# Redesigning an antibody Fv against bacterio-opsin activator

The target is bacterio-opsin activator: MPDPSTLRDSTQIVLAASELDGLREQLESEFTVTVFPLEHDGEEEYVRIIGSPVVIQEVAQFLTRNGVDLP

The starting Fv, with heavy and light chains each numbered sequentially: VH: QVQLVQSGAEVKKPGASVKVSCKAFGYTFTSNYIHWVRQAPGQGLEWVGWINPYSGKTNYAQKFQGRVTMTRDTSISTAYMELSRLRSDDTAVYYCARDSISDPDSRIWGQGTMVTVSS VL: DIQMTQSPSSVSASVGDRVTIACRASESVRNYVNWYQQRPGKAPQLLIYAADKLKSGVPSRFSGSGSGTDFTLTINSLQPEDFATYYCQQDYGASLTFGGGTKLEIK

This is the structural model for those sequences.
Amino acid sequence: MPDPSTLRDSTQIVLAASELDGLREQLESEFTVTVFPLEHDGEEEYVRIIGSPVVIQEVAQFLTRNGVDLP
Amino acid sequence: QVQLVQSGAEVKKPGASVKVSCKAFGYTFTSNYIHWVRQAPGQGLEWVGWINPYSGKTNYAQKFQGRVTMTRDTSISTAYMELSRLRSDDTAVYYCARDSISDPDSRIWGQGTMVTVSS
Amino acid sequence: DIQMTQSPSSVSASVGDRVTIACRASESVRNYVNWYQQRPGKAPQLLIYAADKLKSGVPSRFSGSGSGTDFTLTINSLQPEDFATYYCQQDYGASLTFGGGTKLEIK
């Protein structure tokens, strides 16, 4: 599991890749973000969503609206 | 240019169903959510639900679970709301509204559809 | 669903007055609150989003504030065209909800 202090700040959201199932294409087309895979171990895959502070706030709202629970 | 055009007024009997359409013009239909909001005469705004036209995913207000169905046809850029088992307190103007999280200035409303339920 | 309790249900005020409308959420919605103005016979129009950000073209006499559960809309120096009904709305969760509305009457 990634360091909890890096899971979310004003420019990024880190979450399990599975939380984006069915959402990733819309996320990447609707918002100006970059999504990176994170490698830590093979048990659960994580991704990092990076963008400006305004965009990350909008992405958080999009994810919450779609049932993704964020820290 | 950018607009939502809704189907015309409907008069229904209690127990019937109604299906209201909302056709989008001037933008990419699948890029933004469509909300349905109703307003009974002299009353406030009541959110009915939303549909994500990209995925077809929906979410309904608890009050309408089991009675409302929201669908869309992307080939004709049209969203639909169907409300079943109508009763007199479903009499209202029903609005569709485009929501955009990334661009609040593009949040627009349809003209509204009056649905009257009377015996 | 998150409940939004709006007060007062109506207010009478004169041109030039300062009017404040309150909205309380049943649980924290952070800053995900919008304010709408609805003139008689018209669809609602967005005034404020994200609690305190004015939609473009909205006069600066309108302002919003709050976070968490308590939110306010303030109209400074009320104008005749501000006669309308005002609604708060939360869009934090998967369900969106409106407050009950505040009818602003000019007296």

Every structure and effect described here comes from computer prediction of the interface, not from measurement.

Trial 1. Heavy Y33F removes the hydroxyl from a CDR-H1 tyrosine that lies against target F62 and R65 and hydrogen-bonds to N66. Predicted affinity rises over the starting Fv, and this variant becomes the working design. The phenylalanine keeps both packing contacts and gives up the bond, while heavy H35 gains a hydrogen bond to target R65. The ring seems to be the useful part of this residue.

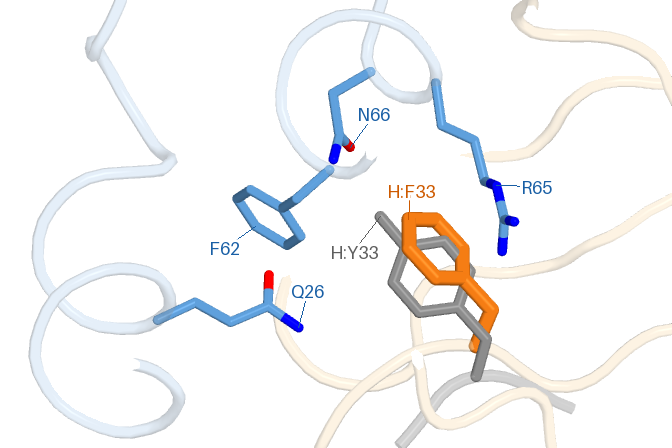
Heavy Y33F with target Q26, F62, R65 and N66, showing the old side chain in gray, the new one in orange and the target's residues in blue. Each close-up shows one of several predicted models, with close polar atoms joined by dashes; the text goes by what most predictions agree on, which may be fewer bonds.

Trial 2. Heavy W50Y comes with light Y32N and D91Q. The tryptophan rests on target R65, the tyrosine covers Q57 and Q61, and the aspartate hydrogen-bonds to Q61 and forms a salt bridge with R65. Swap these in and the Fv ends up a far weaker predicted binder, with no reliable placement on the target. Shrinking two aromatics and neutralizing a partner of R65 could each contribute.

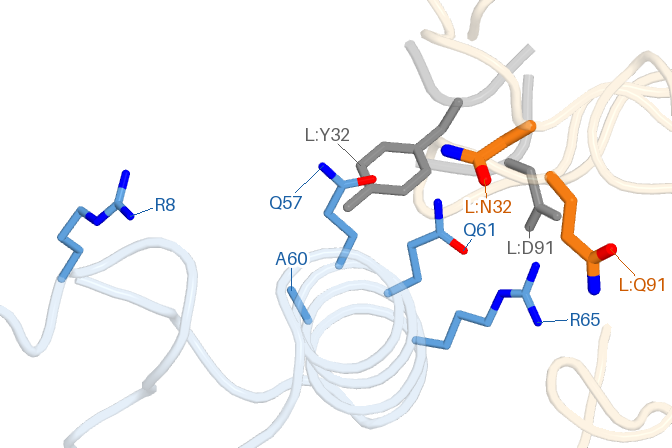
Light D91Q and Y32N with target Q57, Q61 and R65.

Trial 3. The replacements are heavy Y54P and S102D and light G93Y. Heavy Y54 contacts target E25 and Q26, heavy S102 sits against F31, and light G93 grazes T64 and R65. With these present, modelled binding appears greatly diminished, and the pose is uncertain. Proline may distort CDR-H2, or the aspartate may be repelled by nearby target carboxylates, but the effects cannot be separated.

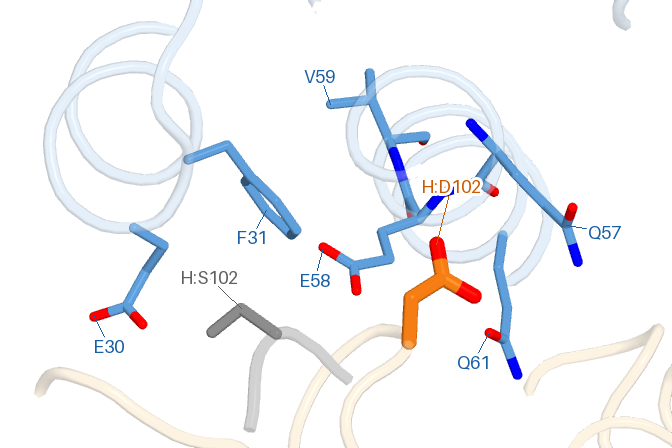
Heavy S102D, laid onto the earlier design's pose, with target E30, F31 and E58.

Trial 4. Heavy K57L, D99R and I101L change a lysine bonded to the backbone of target N66, an aspartate paired with R65, and an isoleucine nestled among F31, E58, Q61, F62 and R65. From what the model says, the set likely diminishes binding severely. No dependable pose emerges. Facing R65 with another arginine is an obvious suspect, although the other two replacements may share the cost.

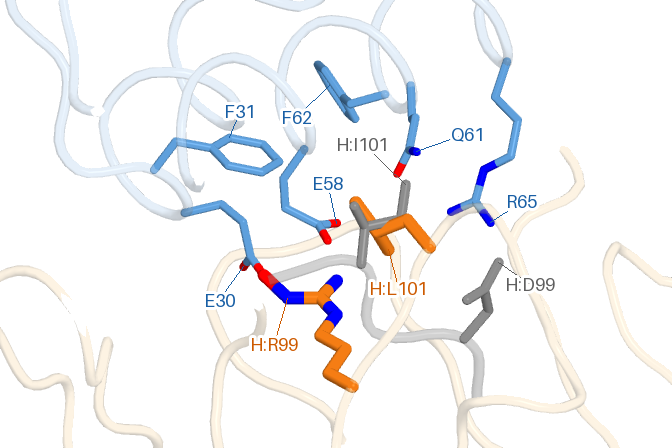
Heavy I101L and D99R with target F31, E58, Q61, F62 and R65.

Trial 5. Heavy Y54H puts a smaller ring in CDR-H2, where the tyrosine leans on target E25 and Q26 and hydrogen-bonds to E25. This Fv is predicted to bind about as strongly as the working design, which stays unchanged. Histidine keeps the packing without the hydrogen bond, so that bond probably adds little.

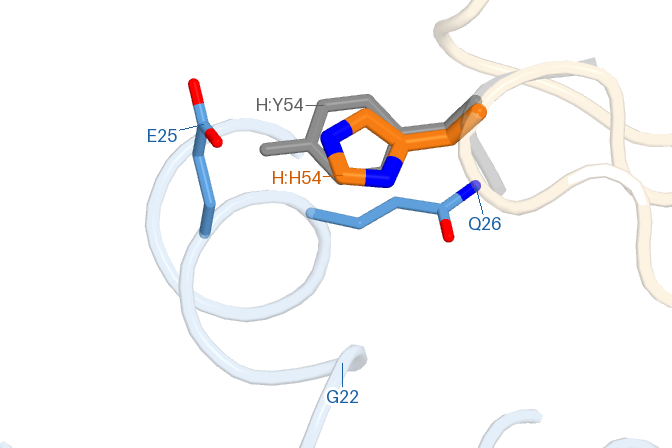
Heavy Y54H with target G22, E25 and Q26.

Trial 6. Heavy I101F and S102I enlarge two CDR-H3 residues that meet target F31, while light Y32V removes the ring lying over Q57 and Q61. The computed verdict is detrimental, and the complex cannot be modelled with confidence. Crowding around F31 and lost light-chain packing are both plausible causes.

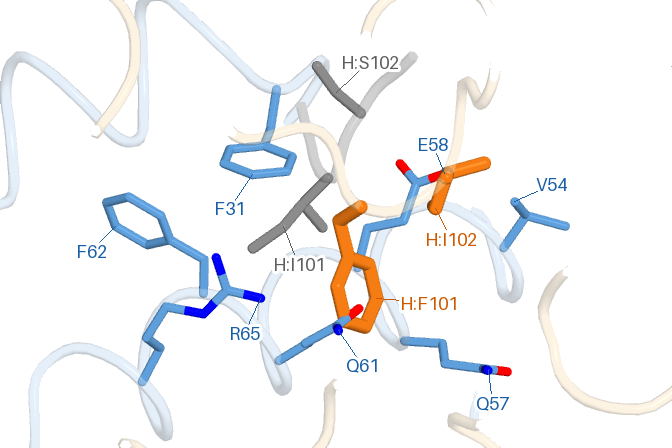
Heavy I101F and S102I, laid onto the earlier design's pose, with target F31, E58, Q61 and F62.

Trial 7. Heavy F33T is combined with light N31S and Y92T. The phenylalanine lies against target F62 and R65, the asparagine hydrogen-bonds to Q57, and the tyrosine has no lasting contact. For this variant, predicted affinity falls. Heavy T33 and light S31 lose their hold on the target, and light T92 only brushes T64. Heavy H35 also lets go of R65, and heavy I101 of F31. New packing by heavy W50 on N66 and light D91 on R65 apparently cannot make up for these losses.

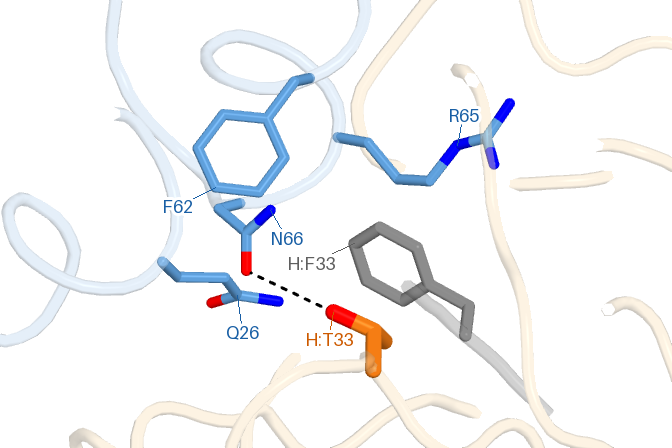
Heavy F33T with target Q26, F62, R65 and N66.

Trial 8. Heavy S55G accompanies light Y32D and G93K. The serine skims target G22 and the glycine skims T64 and R65, whereas the tyrosine covers Q57 and Q61 and bonds to the Q57 backbone. Make these swaps and the Fv is expected to bind more weakly. Light D32 hardly reaches Q61, light K93 adds no firm contact, heavy G55 has no stable partner, and the bond from heavy H35 to R65 disappears. Loss of the tyrosine is a likely cause, though it is not tested alone.

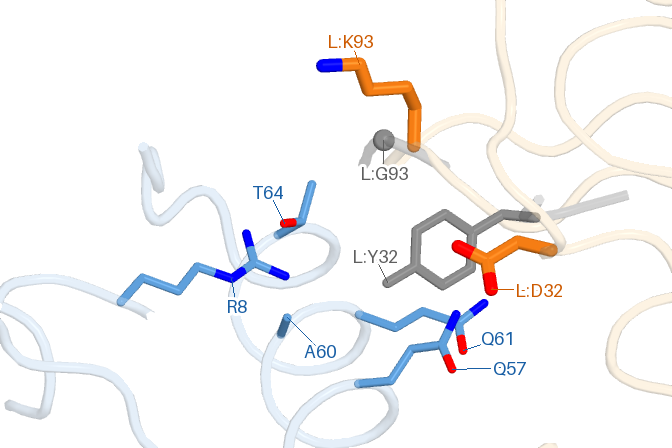
Light Y32D and G93K with target Q57, Q61 and T64.

Trial 9. Light A94K lengthens a CDR-L3 residue that touches target R65. With lysine present, predicted binding appears essentially unaffected, and the working design keeps alanine. The lysine reaches G67 as well as R65, but the extra contact seems to be worth little.

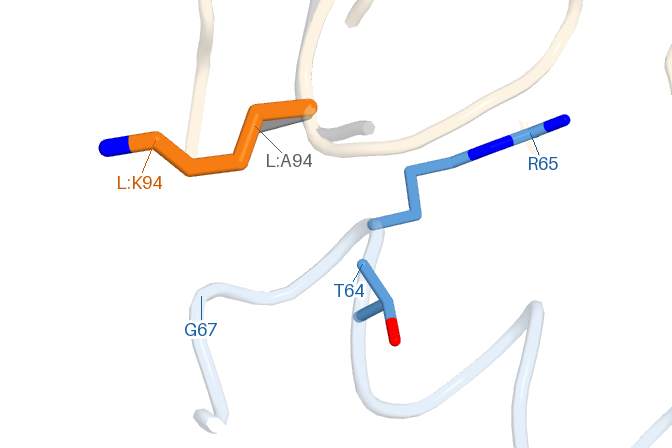
Light A94K with target T64, R65 and G67.

Trial 10. Heavy I101N puts an amide in place of the hydrocarbon that sits among target F31, E58, Q61, F62 and R65. According to the model, this one replacement likely weakens binding drastically, and no trustworthy pose remains. The two phenylalanines and the aliphatic stems of their neighbors probably form a hydrophobic seat, where asparagine would shed water with little in return.

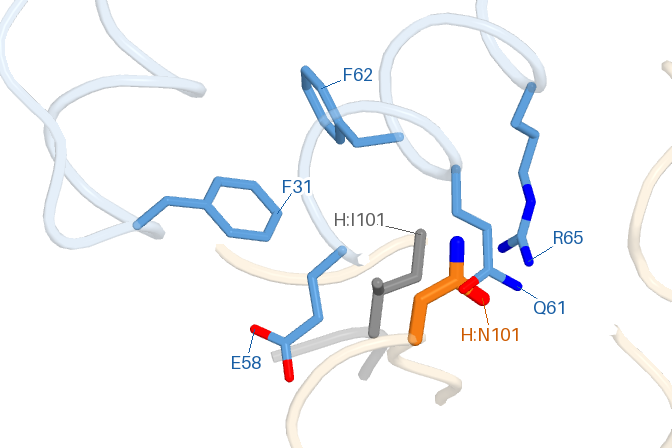
Heavy I101N, laid onto the earlier design's pose, with target F31, E58, Q61, F62 and R65.

Trial 11. Heavy N32H and D99Q come with light A94S. The asparagine just reaches target E30, the aspartate forms a salt bridge with R65, and the alanine rests on that same arginine. This Fv is computed to bind far more weakly than the working design, with no well-defined pose. Both variants that remove heavy D99 fare very poorly, which suggests its charge matters, although each carries other replacements.

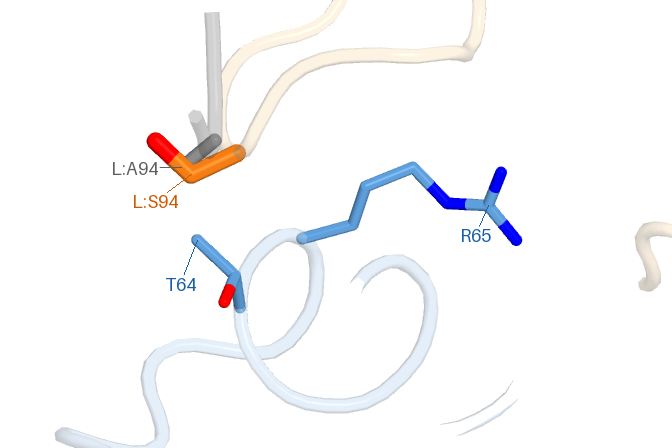
Light A94S with target T64 and R65.

Trial 12. Heavy H35D and D105E join light A94K. The histidine hydrogen-bonds to target R65, the alanine touches it, and heavy D105 makes no persistent contact. The predicted verdict is beneficial, and all three enter the working design. The lysine again meets R65 and G67, neither new acid holds the target, and light D91 loses its salt bridge. These contacts do not explain the gain. Since light A94K alone is neutral, one or both heavy replacements are probably involved.

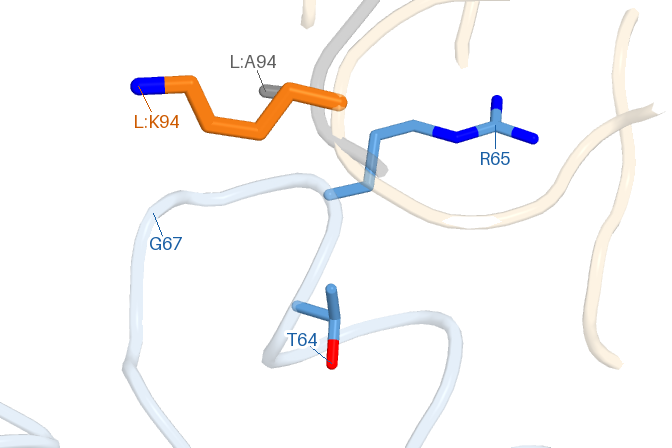
Light A94K with target T64, R65 and G67.

Trial 13. Light K94E reverses the charge of the side chain lying along target R65 and G67. Predicted affinity stays about level, so the lysine remains. Glutamate keeps only the G67 contact and forms no salt bridge with R65. Taken with trial 9, this suggests the position cares little about charge.

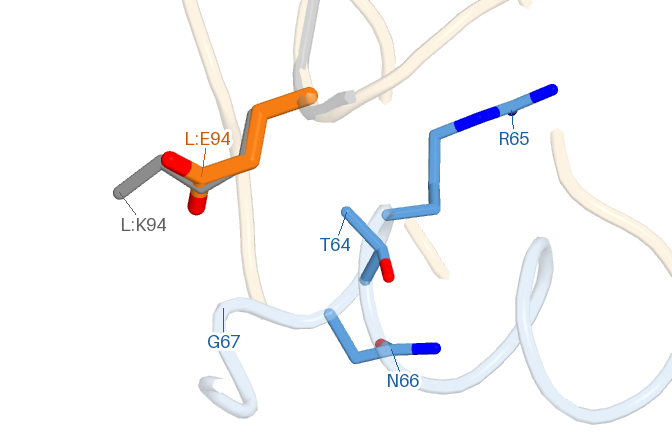
Light K94E with target T64, R65, N66 and G67.

Trial 14. Heavy N32G and Y54H are combined with light R30D. At this point the asparagine has no stable contact, the tyrosine bonds to target E25 and rests on Q26, and the arginine sits near the like charge of target R8. Swap these in and the Fv ends up a stronger predicted binder, becoming the working design. Heavy G32 bonds through its backbone to target E30, heavy S102 bonds to the E30 backbone, and light D91 regains its salt bridge with R65. Heavy H54 stays on Q26, while light D30 has no lasting partner. As heavy Y54H alone is neutral in trial 5, a closer fit at E30 or relief of repulsion from R8 seems the likelier reason.

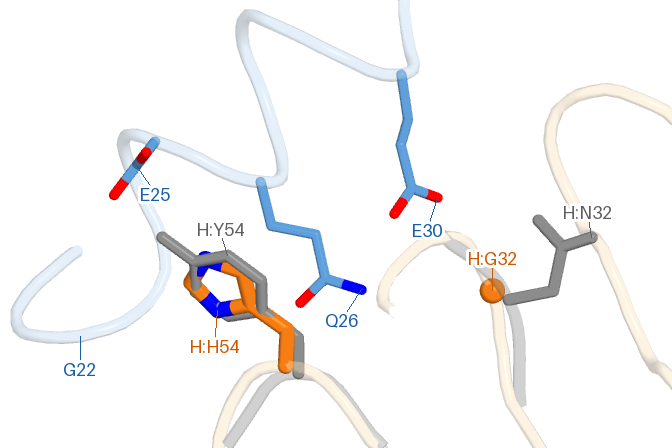
Heavy Y54H and N32G with target E25, Q26 and E30.

Trial 15. Heavy G32R and K57H come with light K94A. The glycine bonds to target E30, heavy K57 now only grazes N66, and light K94 lies on R65 and G67. In their presence, modelled binding appears sharply diminished, and the pose is unreliable. Alanine is tolerated at light 94 in earlier designs, so suspicion falls on the heavy chain, where arginine may not fit in place of glycine.

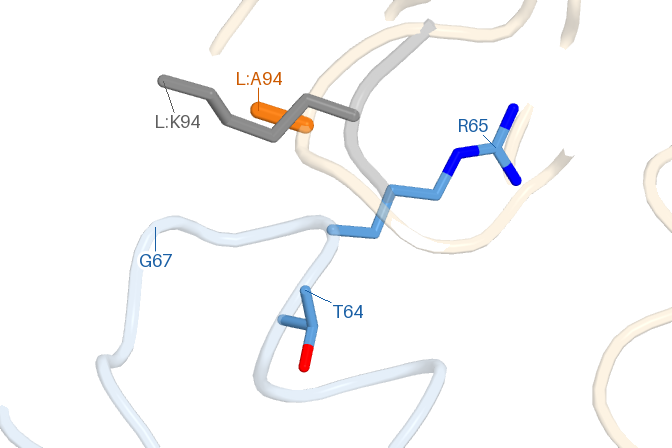
Light K94A with target T64, R65 and G67.

Trial 16. Heavy P53A replaces a CDR-H2 proline that has no consistent contact with the target. From what the model says, it likely enhances binding, and it is carried forward. The alanine also stays off the target, but neighboring heavy H54 now lies against E25. Removing the proline's constraint may let the loop settle more closely.

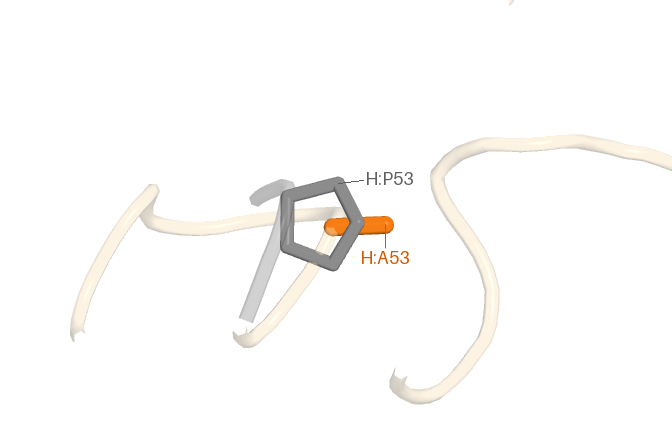
Heavy P53A, with no target residue close enough to be drawn.

The best design overall carries heavy N32G, Y33F, H35D, P53A, Y54H and D105E with light R30D and A94K. It is predicted to bind far better than the starting Fv, through a confidently modelled interface.

Its sequence is: VH: QVQLVQSGAEVKKPGASVKVSCKAFGYTFTSGFIDWVRQAPGQGLEWVGWINAHSGKTNYAQKFQGRVTMTRDTSISTAYMELSRLRSDDTAVYYCARDSISDPESRIWGQGTMVTVSS VL: DIQMTQSPSSVSASVGDRVTIACRASESVDNYVNWYQQRPGKAPQLLIYAADKLKSGVPSRFSGSGSGTDFTLTINSLQPEDFATYYCQQDYGKSLTFGGGTKLEIK

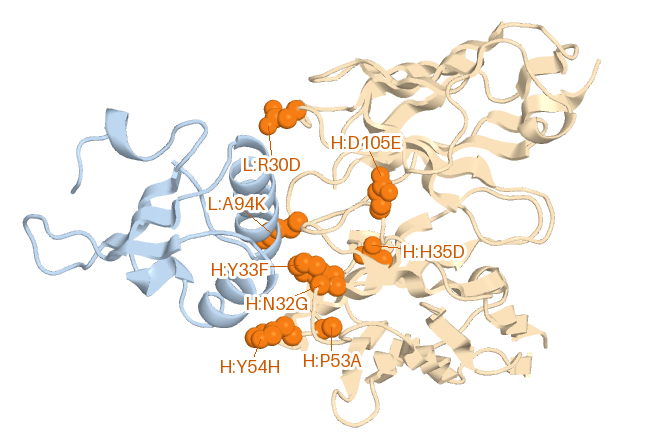
The whole final complex, with the target in pale blue, the binder in pale orange and the side chains that differ from the start as orange spheres.

The predictions favor a hydrophobic center, with isoleucine at heavy 101 against target F31 and F62, and phenylalanine at heavy 33 against F62 and R65. Target R65 is further enclosed by the ring of heavy W50 and two carboxylates, heavy D99 and light D91. Alongside, the amide of light N31 and the aromatic light Y32 hold target Q57, with the tyrosine also covering Q61.

At the edges, they favor glycine at heavy 32 and serine at heavy 102 beside target E30, alanine over proline at heavy 53, and no positive charge at light 30 near target R8. Heavy 54 accepts tyrosine or histidine, and light 94 accepts alanine, lysine or glutamate. The clearest thing to avoid is a polar residue such as asparagine at heavy 101. On the weaker evidence of combined replacements, the predictions also disfavor removing either acid paired with R65 or trading the rings at heavy 33 and light 32 for small side chains.